A tryptophan ends the target sequence, the last residue of a putative conserved secreted protein from Synechococcus sp. NOUM97013. It sits in a loop just beyond a helix, and together with a short strand and a glycine-rich loop, this tail formed the site for a 118-residue nanobody.

Target sequence: MRNQGIDSSKELINIGSQRKDSMKRIFLLCSLIALGSSPALARPWVYLTSFSYGGTGEQCLGAARSALANAGFTREEYTSRFDNQKGGLVEALLTNAPVRAKIECDPKLGITSLAVSGLNNDLTYEKYMELFKAEW

Starting nanobody: QVQLVESGGGLVQAGGSLRLSCAASGSISSIYKTGWYRQAPGKERELVAAIRSDNGKTYYADSVKGRFTISRDNAKNTVYLQMNSLKPEDTAVYYCAARDIETPDRYWGQGTQVTVSS

The predicted pose of the binder on its target:
Amino acid sequence: MRNQGIDSSKELINIGSQRKDSMKRIFLLCSLIALGSSPALARPWVYLTSFSYGGTGEQCLGAARSALANAGFTREEYTSRFDNQKGGLVEALLTNAPVRAKIECDPKLGITSLAVSGLNNDLTYEKYMELFKAEW
Amino acid sequence: QVQLVESGGGLVQAGGSLRLSCAASGSISSIYKTGWYRQAPGKERELVAAIRSDNGKTYYADSVKGRFTISRDNAKNTVYLQMNSLKPEDTAVYYCAARDIETPDRYWGQGTQVTVSS
Repeated sequence: MRNQGIDSSKELINIGSQRKDSMKRIFLLCSLIALGSSPALARPWVYLTSFSYGGTGEQCLGAARSALANAGFTREEYTSRFDNQKGGLVEALLTNAPVRAKIECDPKLGITSLAVSGLNNDLTYEKYMELFKAEW
Repeated sequence: QVQLVESGGGLVQAGGSLRLSCAASGSISSIYKTGWYRQAPGKERELVAAIRSDNGKTYYADSVKGRFTISRDNAKNTVYLQMNSLKPEDTAVYYCAARDIETPDRYWGQGTQVTVSS
């Protein structure tokens, strides 16, 4: 709930219960005008990097799945392999937080791409660094 | 700037052993992982084994588990690959590579040839 320009809620509370019925209903509606504003638009944080992987595309995918599991990304796990079965894409959500990771192993370039997004900057950055430092 | 120098490759008969060395020099304080990779003609380069400098944790490809051992001598800044029970399919150029915690790329050695004759 955003604290934007709503005047003193102390004054509503100080009015007391004697006149409360009409002001109480107005108070509840006033609270809801702020909430009738969109729930605060999610402001996602995103961290992205790319780096060479040294082994095969399959080893990169295996490392990606292991890195995600070890870092606690265990919800909505998904793996998509490229048609040649060399490399592909892995993604998952963090078990108990709104943080998503996506990892691509590009066998033509020999490159891992790592993206981590989330709604809490500190946690998102922490998980990004944890994945970046994994066994690639 | 980091330099990696491999040594210990050569020709060996099947069932034999070799020990590869990877000596690191230069700005090595931020190196946290060193690995051995190999590439045979017509094949992708593959990770063979790796070791972390911060906790000593090791990893092995399934094709070499039980036959190869990676180790590190911290005093010499050298990583070893002991290769036992060698097979002709182990024939490849072996590369040492190291990861720096501060950059996304790897430093690579020049490679050393290992040839296992049947």

Every structure here, and the direction of every change in binding, was predicted by computer and never checked by measurement. Numbering is sequential along each chain, rather than following an antibody scheme.

In the starting model, the nanobody's framework lay along target residues Gly54 to Gln59. CDR2 met the target's Glu135, while CDR3 reached its Phe51 to Tyr53, Phe132, Lys133 and Trp136. Each variant was built on the baseline, the best design up to that point, and compared with it.

## Position 106

With serine in place of Arg106, in CDR3, the nanobody underperformed in silico. The arginine had hydrogen-bonded to the backbone of the target's Ser52 and Trp136 and rested against its Tyr53. Serine is probably too short to span those partners, although the variant could not be placed reliably on the target.

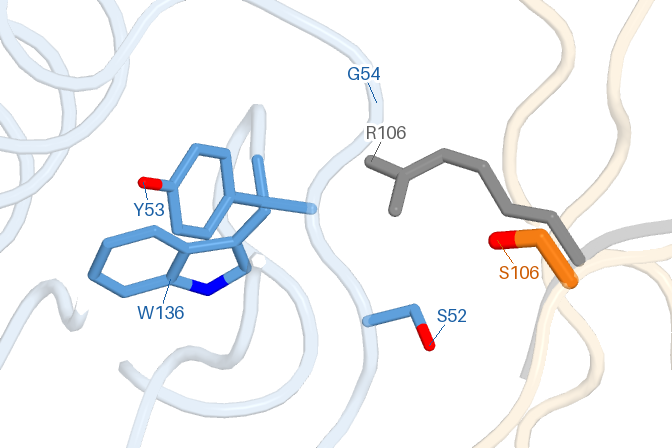
Serine in place of Arg106, with the old side chain in gray, the new one in orange and target residues Ser52, Tyr53, Gly54 and Trp136 in blue. These views use one predicted model apiece and draw its polar contacts as dashes; the discussion ignores those that don't recur across predictions.

## Positions 99 and 101

Phenylalanine in place of Arg99 and tyrosine in place of Ile101 were together predicted to be harmful. These CDR3 residues had supplied a hydrogen bond to the target's Phe132 backbone and a contact with its Lys133, respectively. A phenylalanine side chain cannot form that bond, but the new model was too uncertain to implicate either mutation.

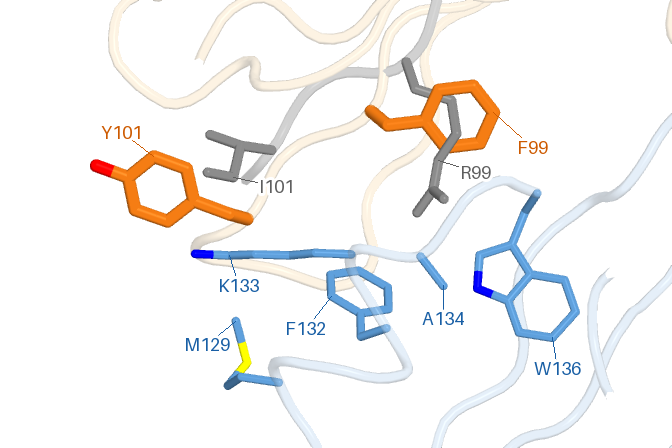
Phe99 and Tyr101 near target Phe132, Lys133 and Trp136.

## Positions 99 and 104

Aspartate in place of Arg99, paired with methionine in place of Pro104, was far inferior by the score. No dependable binding mode emerged. Reversing the charge at 99 could have been costly, as could losing the rigid CDR3 proline that lay against the target's Phe51.

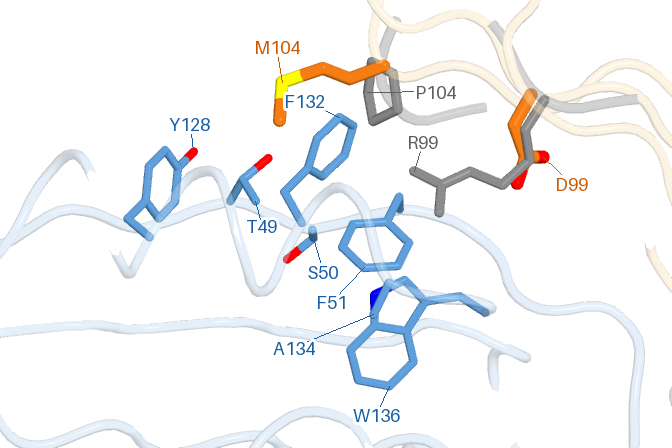
Asp99 and Met104 near target Phe51, Phe132 and Trp136.

## Position 59

Leucine in place of Tyr59, in CDR2, underperformed in silico. The tyrosine had leaned on the target's Glu135, and its flat ring and hydroxyl may suit that polar neighbor better than a branched hydrocarbon does. Where the leucine would sit remained uncertain.

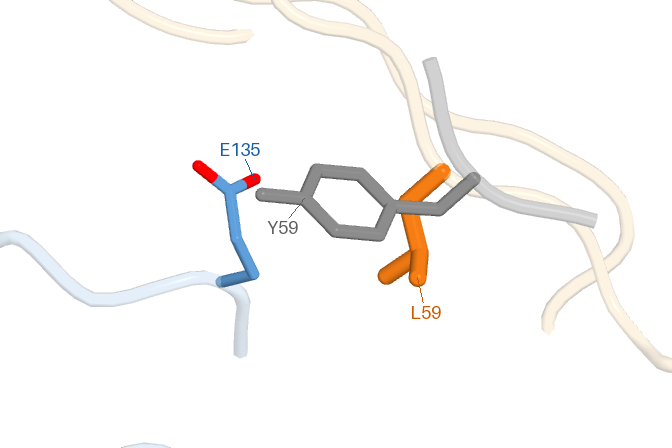
Leucine in place of Tyr59, beside target Glu135.

## Positions 53 and 99

A variant with threonine in place of Ser53 and lysine in place of Arg99 outperformed the baseline in silico and replaced it. Position 53, in CDR2, had no lasting contact with the target before or after. Lysine kept the positive charge at 99 but traded the hydrogen bond to the target's Phe132 for a light touch on its Trp136. These contacts did not explain the gain.

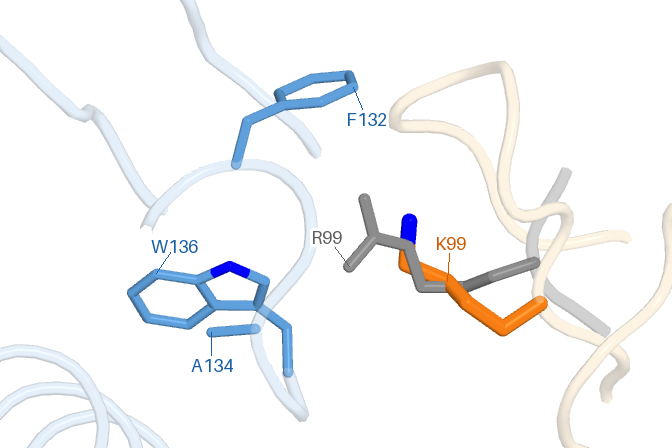
Lysine in place of Arg99, near target Phe132, Ala134 and Trp136.

## Position 101

Arginine in place of Ile101 was predicted to be helpful and was carried forward. The isoleucine had only grazed the target's Phe132 and Lys133, and the arginine grazed Lys133 alone. Elsewhere, the nanobody's Lys99 settled against target Trp136, and its Glu46 against target Thr56. The benefit may have been indirect, with a polar side chain at this peripheral position letting the loop seat differently.

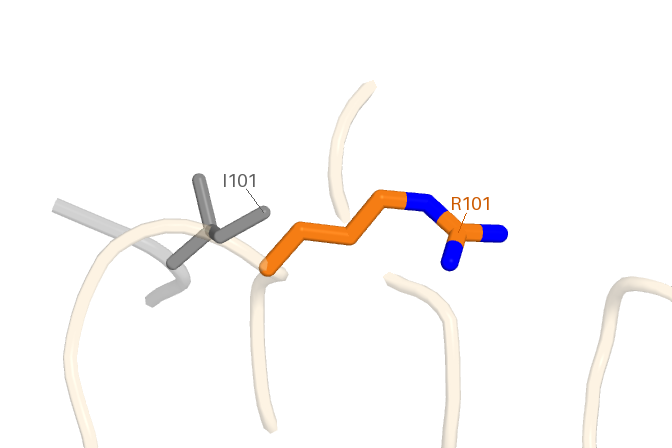
Arginine in place of Ile101, with no target residue near enough to draw.

## Positions 104 and 106

Glutamate in place of Pro104 and aspartate in place of Arg106 were predicted to be very harmful as a pair. In the baseline, the proline nestled against three target aromatics, Phe51, Phe132 and Trp136, while the arginine contacted target Gly54 and hydrogen-bonded to the Trp136 backbone. The variant had no trustworthy pose. A carboxylate is a poor match for a nonpolar patch, and it cannot donate arginine's hydrogen bonds.

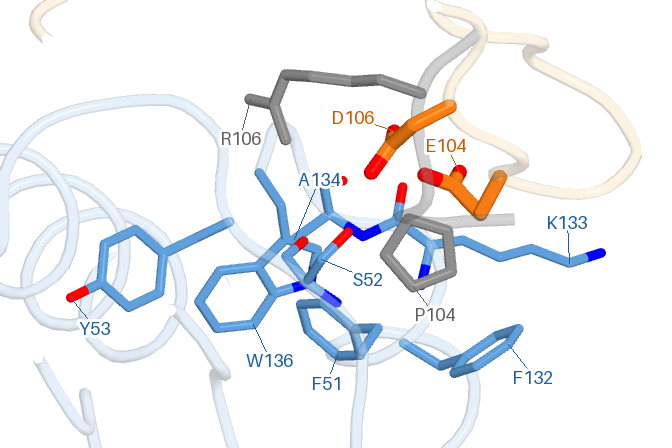
Glu104 and Asp106 laid onto the baseline pose, near target Phe51, Phe132 and Trp136.

## Positions 103 and 105

With proline in place of Thr103 and asparagine in place of Asp105, the design underperformed badly in silico. The threonine had brushed the target's Phe132, and the aspartate had hydrogen-bonded to its Ser52 backbone. A second proline might have distorted CDR3, or asparagine might have weakened that bond, but the model was too unsettled to say.

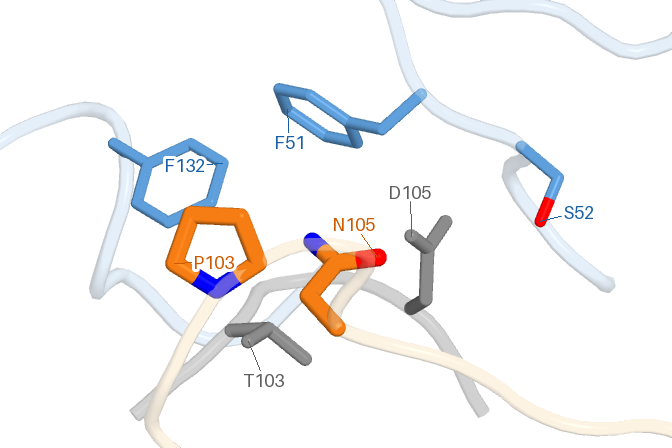
Pro103 and Asn105 near target Phe51, Ser52 and Phe132.

## Positions 52 and 103

Lysine in place of Arg52, combined with arginine in place of Thr103, was far inferior by the score. In CDR2, the lysine preserved the salt bridge to the target's Glu135, whereas Arg103 lost threonine's faint contact with target Phe132. The nanobody also lost Lys33's salt bridge to Glu135, Glu46's contact with Thr56 and Lys99's contact with Trp136, suggesting a wider disturbance.

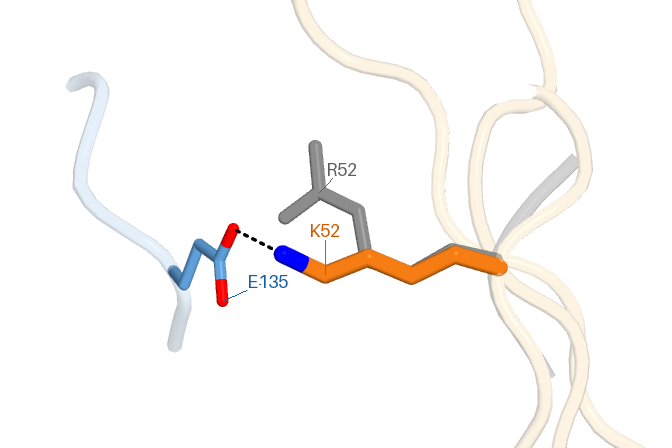
Lysine in place of Arg52, beside target Glu135.

## Positions 59 and 106

The variant carrying aspartate in place of Tyr59 and asparagine in place of Arg106 fell far short of the baseline in silico. Position 59 lost its slight contact with the target's Gln59, and position 106 exchanged target Gly54 and Trp136 for hydrogen bonds with target Ser52. The nanobody's Asp105 and Trp108 gained contacts on that same strand, but Glu46 and Leu47 lost theirs, and Glu102 lost its salt bridge to target Lys133. Gains on the strand apparently did not offset losses on either side.

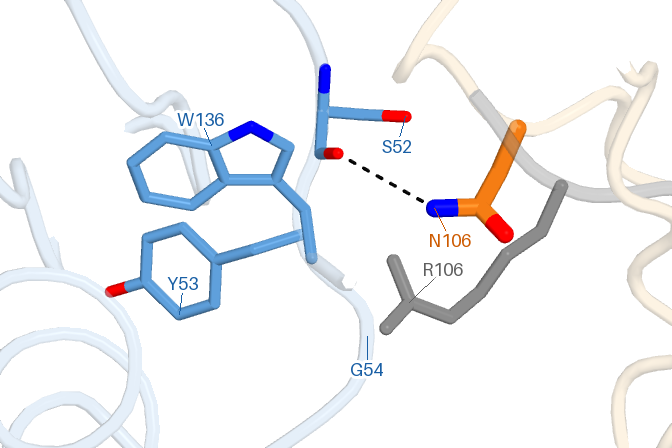
Asparagine in place of Arg106, near target Ser52, Tyr53, Gly54 and Trp136.

## Position 99

On its own, aspartate in place of Lys99 was predicted to be very harmful. Lysine's long, positively charged side chain had rested on the target's Trp136. A short acid would probably neither reach that residue nor suit a tail that already carries Glu135, and no convincing complex was found.

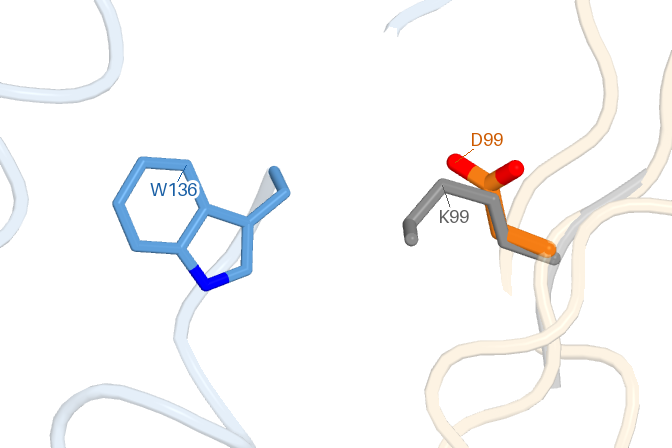
Asp99 laid onto the baseline pose, beside target Trp136.

## Positions 52 and 99

Serine in place of Arg52, together with glycine in place of Lys99, underperformed by a wide margin in silico. This removed the side chains behind both the salt bridge to target Glu135 and a contact with target Trp136. The placement became unreliable, plausibly because two holds on the tail went at once.

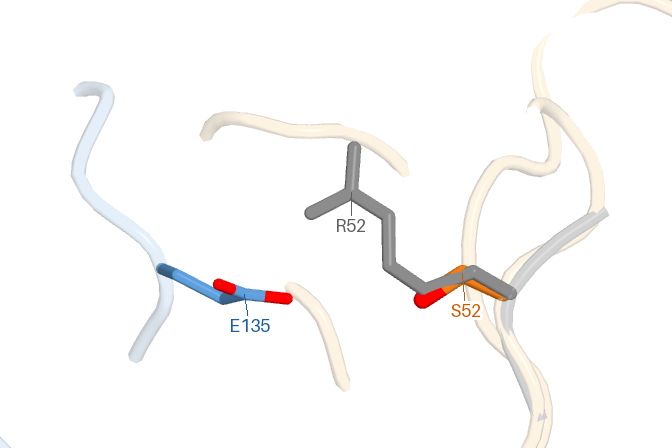
Ser52 of the nanobody laid onto the baseline pose, near target Glu135.

## Positions 52 and 102

Asparagine in place of Arg52 and leucine in place of Glu102 gave a variant that was inferior by the score. Two salt bridges, to the target's Glu135 and Lys133, gave way to glancing contacts with its Glu135 and Phe132. The nanobody's Asp105 also lost its bond to target Ser52. Neutral side chains seemed poor substitutes for these charge pairs, though their separate costs were unknown.

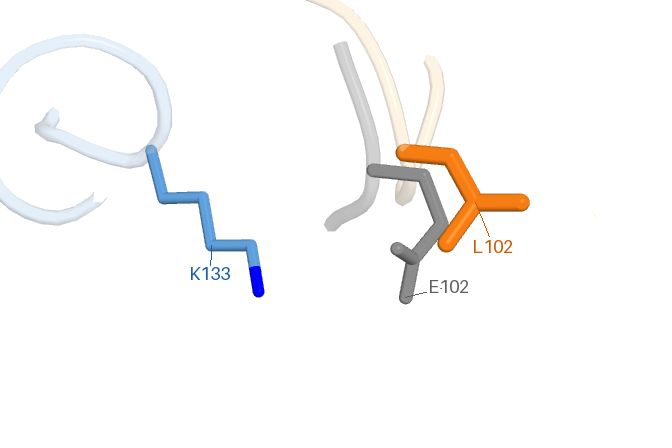
Leucine in place of Glu102, near target Lys133.

## Positions 32 and 52

With alanine in place of Tyr32 and lysine in place of Arg52, the design was superior by the score and became the baseline. The CDR1 tyrosine had only skimmed the target's Ala134 and Glu135, and alanine made no steady contact. Lys52 kept the salt bridge to Glu135, and the nanobody's Thr103 now pressed against target Phe132. However, its Lys33, Asp105 and Arg106 lost contacts with target Glu135, Ser52 and Gly54, respectively, so the reason for the gain was unclear.

Lys52 had earlier fared poorly alongside Arg103. That casts suspicion on Arg103, although Ala32 could also have made the difference here.

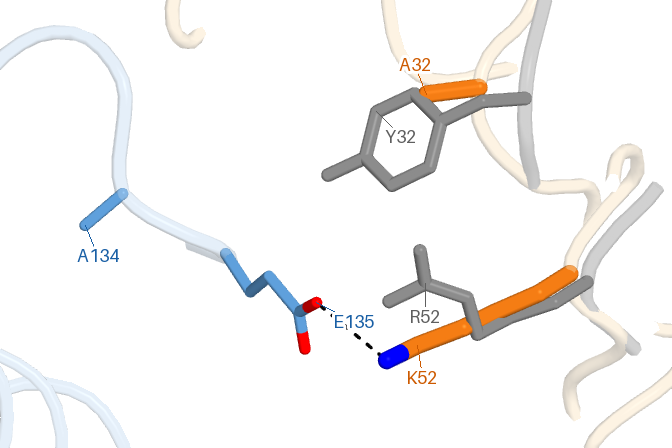
Ala32 and Lys52 near target Ala134 and Glu135.

## Positions 59 and 104

Lysine in place of Tyr59, along with valine in place of Pro104, was predicted to be strongly harmful. Position 59 swapped a marginal contact with target Gln59 for one with Ala63. Valine still met the target's Phe51 and Phe132 but missed Trp136, and the nanobody's Arg45, Glu46 and Thr103 each lost a packing contact. Proline's shape may matter as much as its nonpolar surface, though Lys59 could have shared the blame.

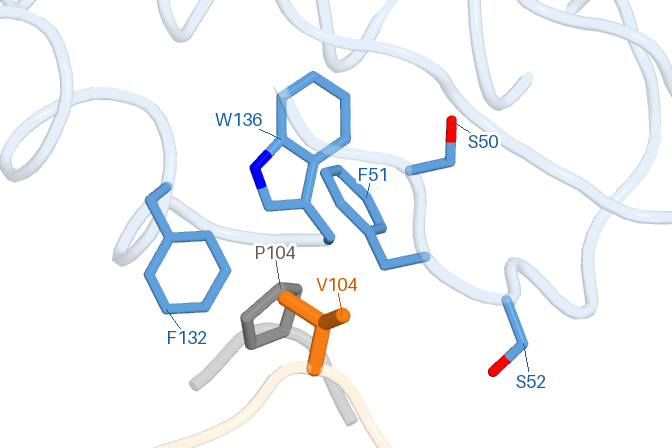
Valine in place of Pro104, near target Phe51, Phe132 and Trp136.

## Positions 99 and 106

Leucine in place of Lys99 plus tryptophan in place of Arg106 was far inferior by the score. The lysine had lightly touched the target's Ala134 and Trp136, and the arginine had hydrogen-bonded to the Trp136 backbone. Losing both positive charges beside the tail may have hurt, but there was no credible pose to inspect.

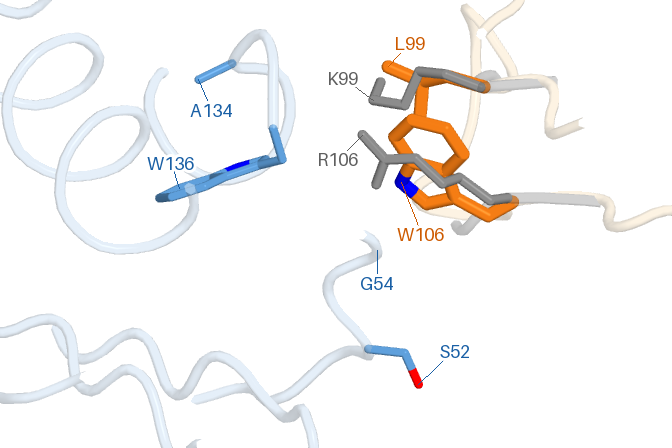
Leu99 and Trp106 laid onto the baseline pose, near target Ser52, Gly54, Ala134 and Trp136.

## What the target wants

The best design carried Ala32, Lys52, Thr53, Lys99 and Arg101. It far outperformed the starting nanobody in silico, and its interface was predicted with confidence.

Final nanobody: QVQLVESGGGLVQAGGSLRLSCAASGSISSIAKTGWYRQAPGKERELVAAIKTDNGKTYYADSVKGRFTISRDNAKNTVYLQMNSLKPEDTAVYYCAAKDRETPDRYWGQGTQVTVSS

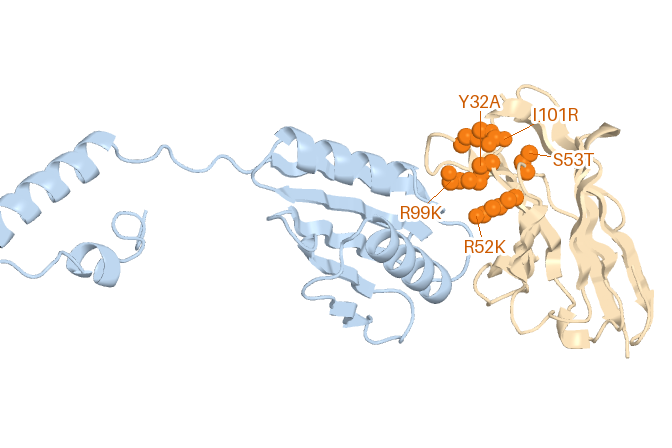
The final complex, with the target in pale blue, the nanobody in pale orange and the changed side chains as orange spheres.

The predictions favored a binder that meets the target's tail with complementary charges: a basic residue at 52 for Glu135, glutamate at 102 for Lys133, and arginine at 106 to hydrogen-bond with the Trp136 backbone. They also favored lysine at 99, despite its light contact. The target's aromatic patch of Phe51, Phe132 and Trp136 was best served by the binder's compact Pro104, with Thr103 alongside.

The binder's framework residues Tyr37, Glu44 to Leu47 and Trp108 held target Gly54 to Gly57 and Gln59 through packing and backbone hydrogen bonds, though none was tested by mutation. At the margins, the predictions favored arginine over isoleucine at 101 and accepted alanine at 32.

They argued against an acid at 99, serine at 106 and leucine at 59, each tested alone. Less directly, they argued against replacing Pro104 or neutralizing the salt bridges at 52 and 102, changes made only alongside another mutation.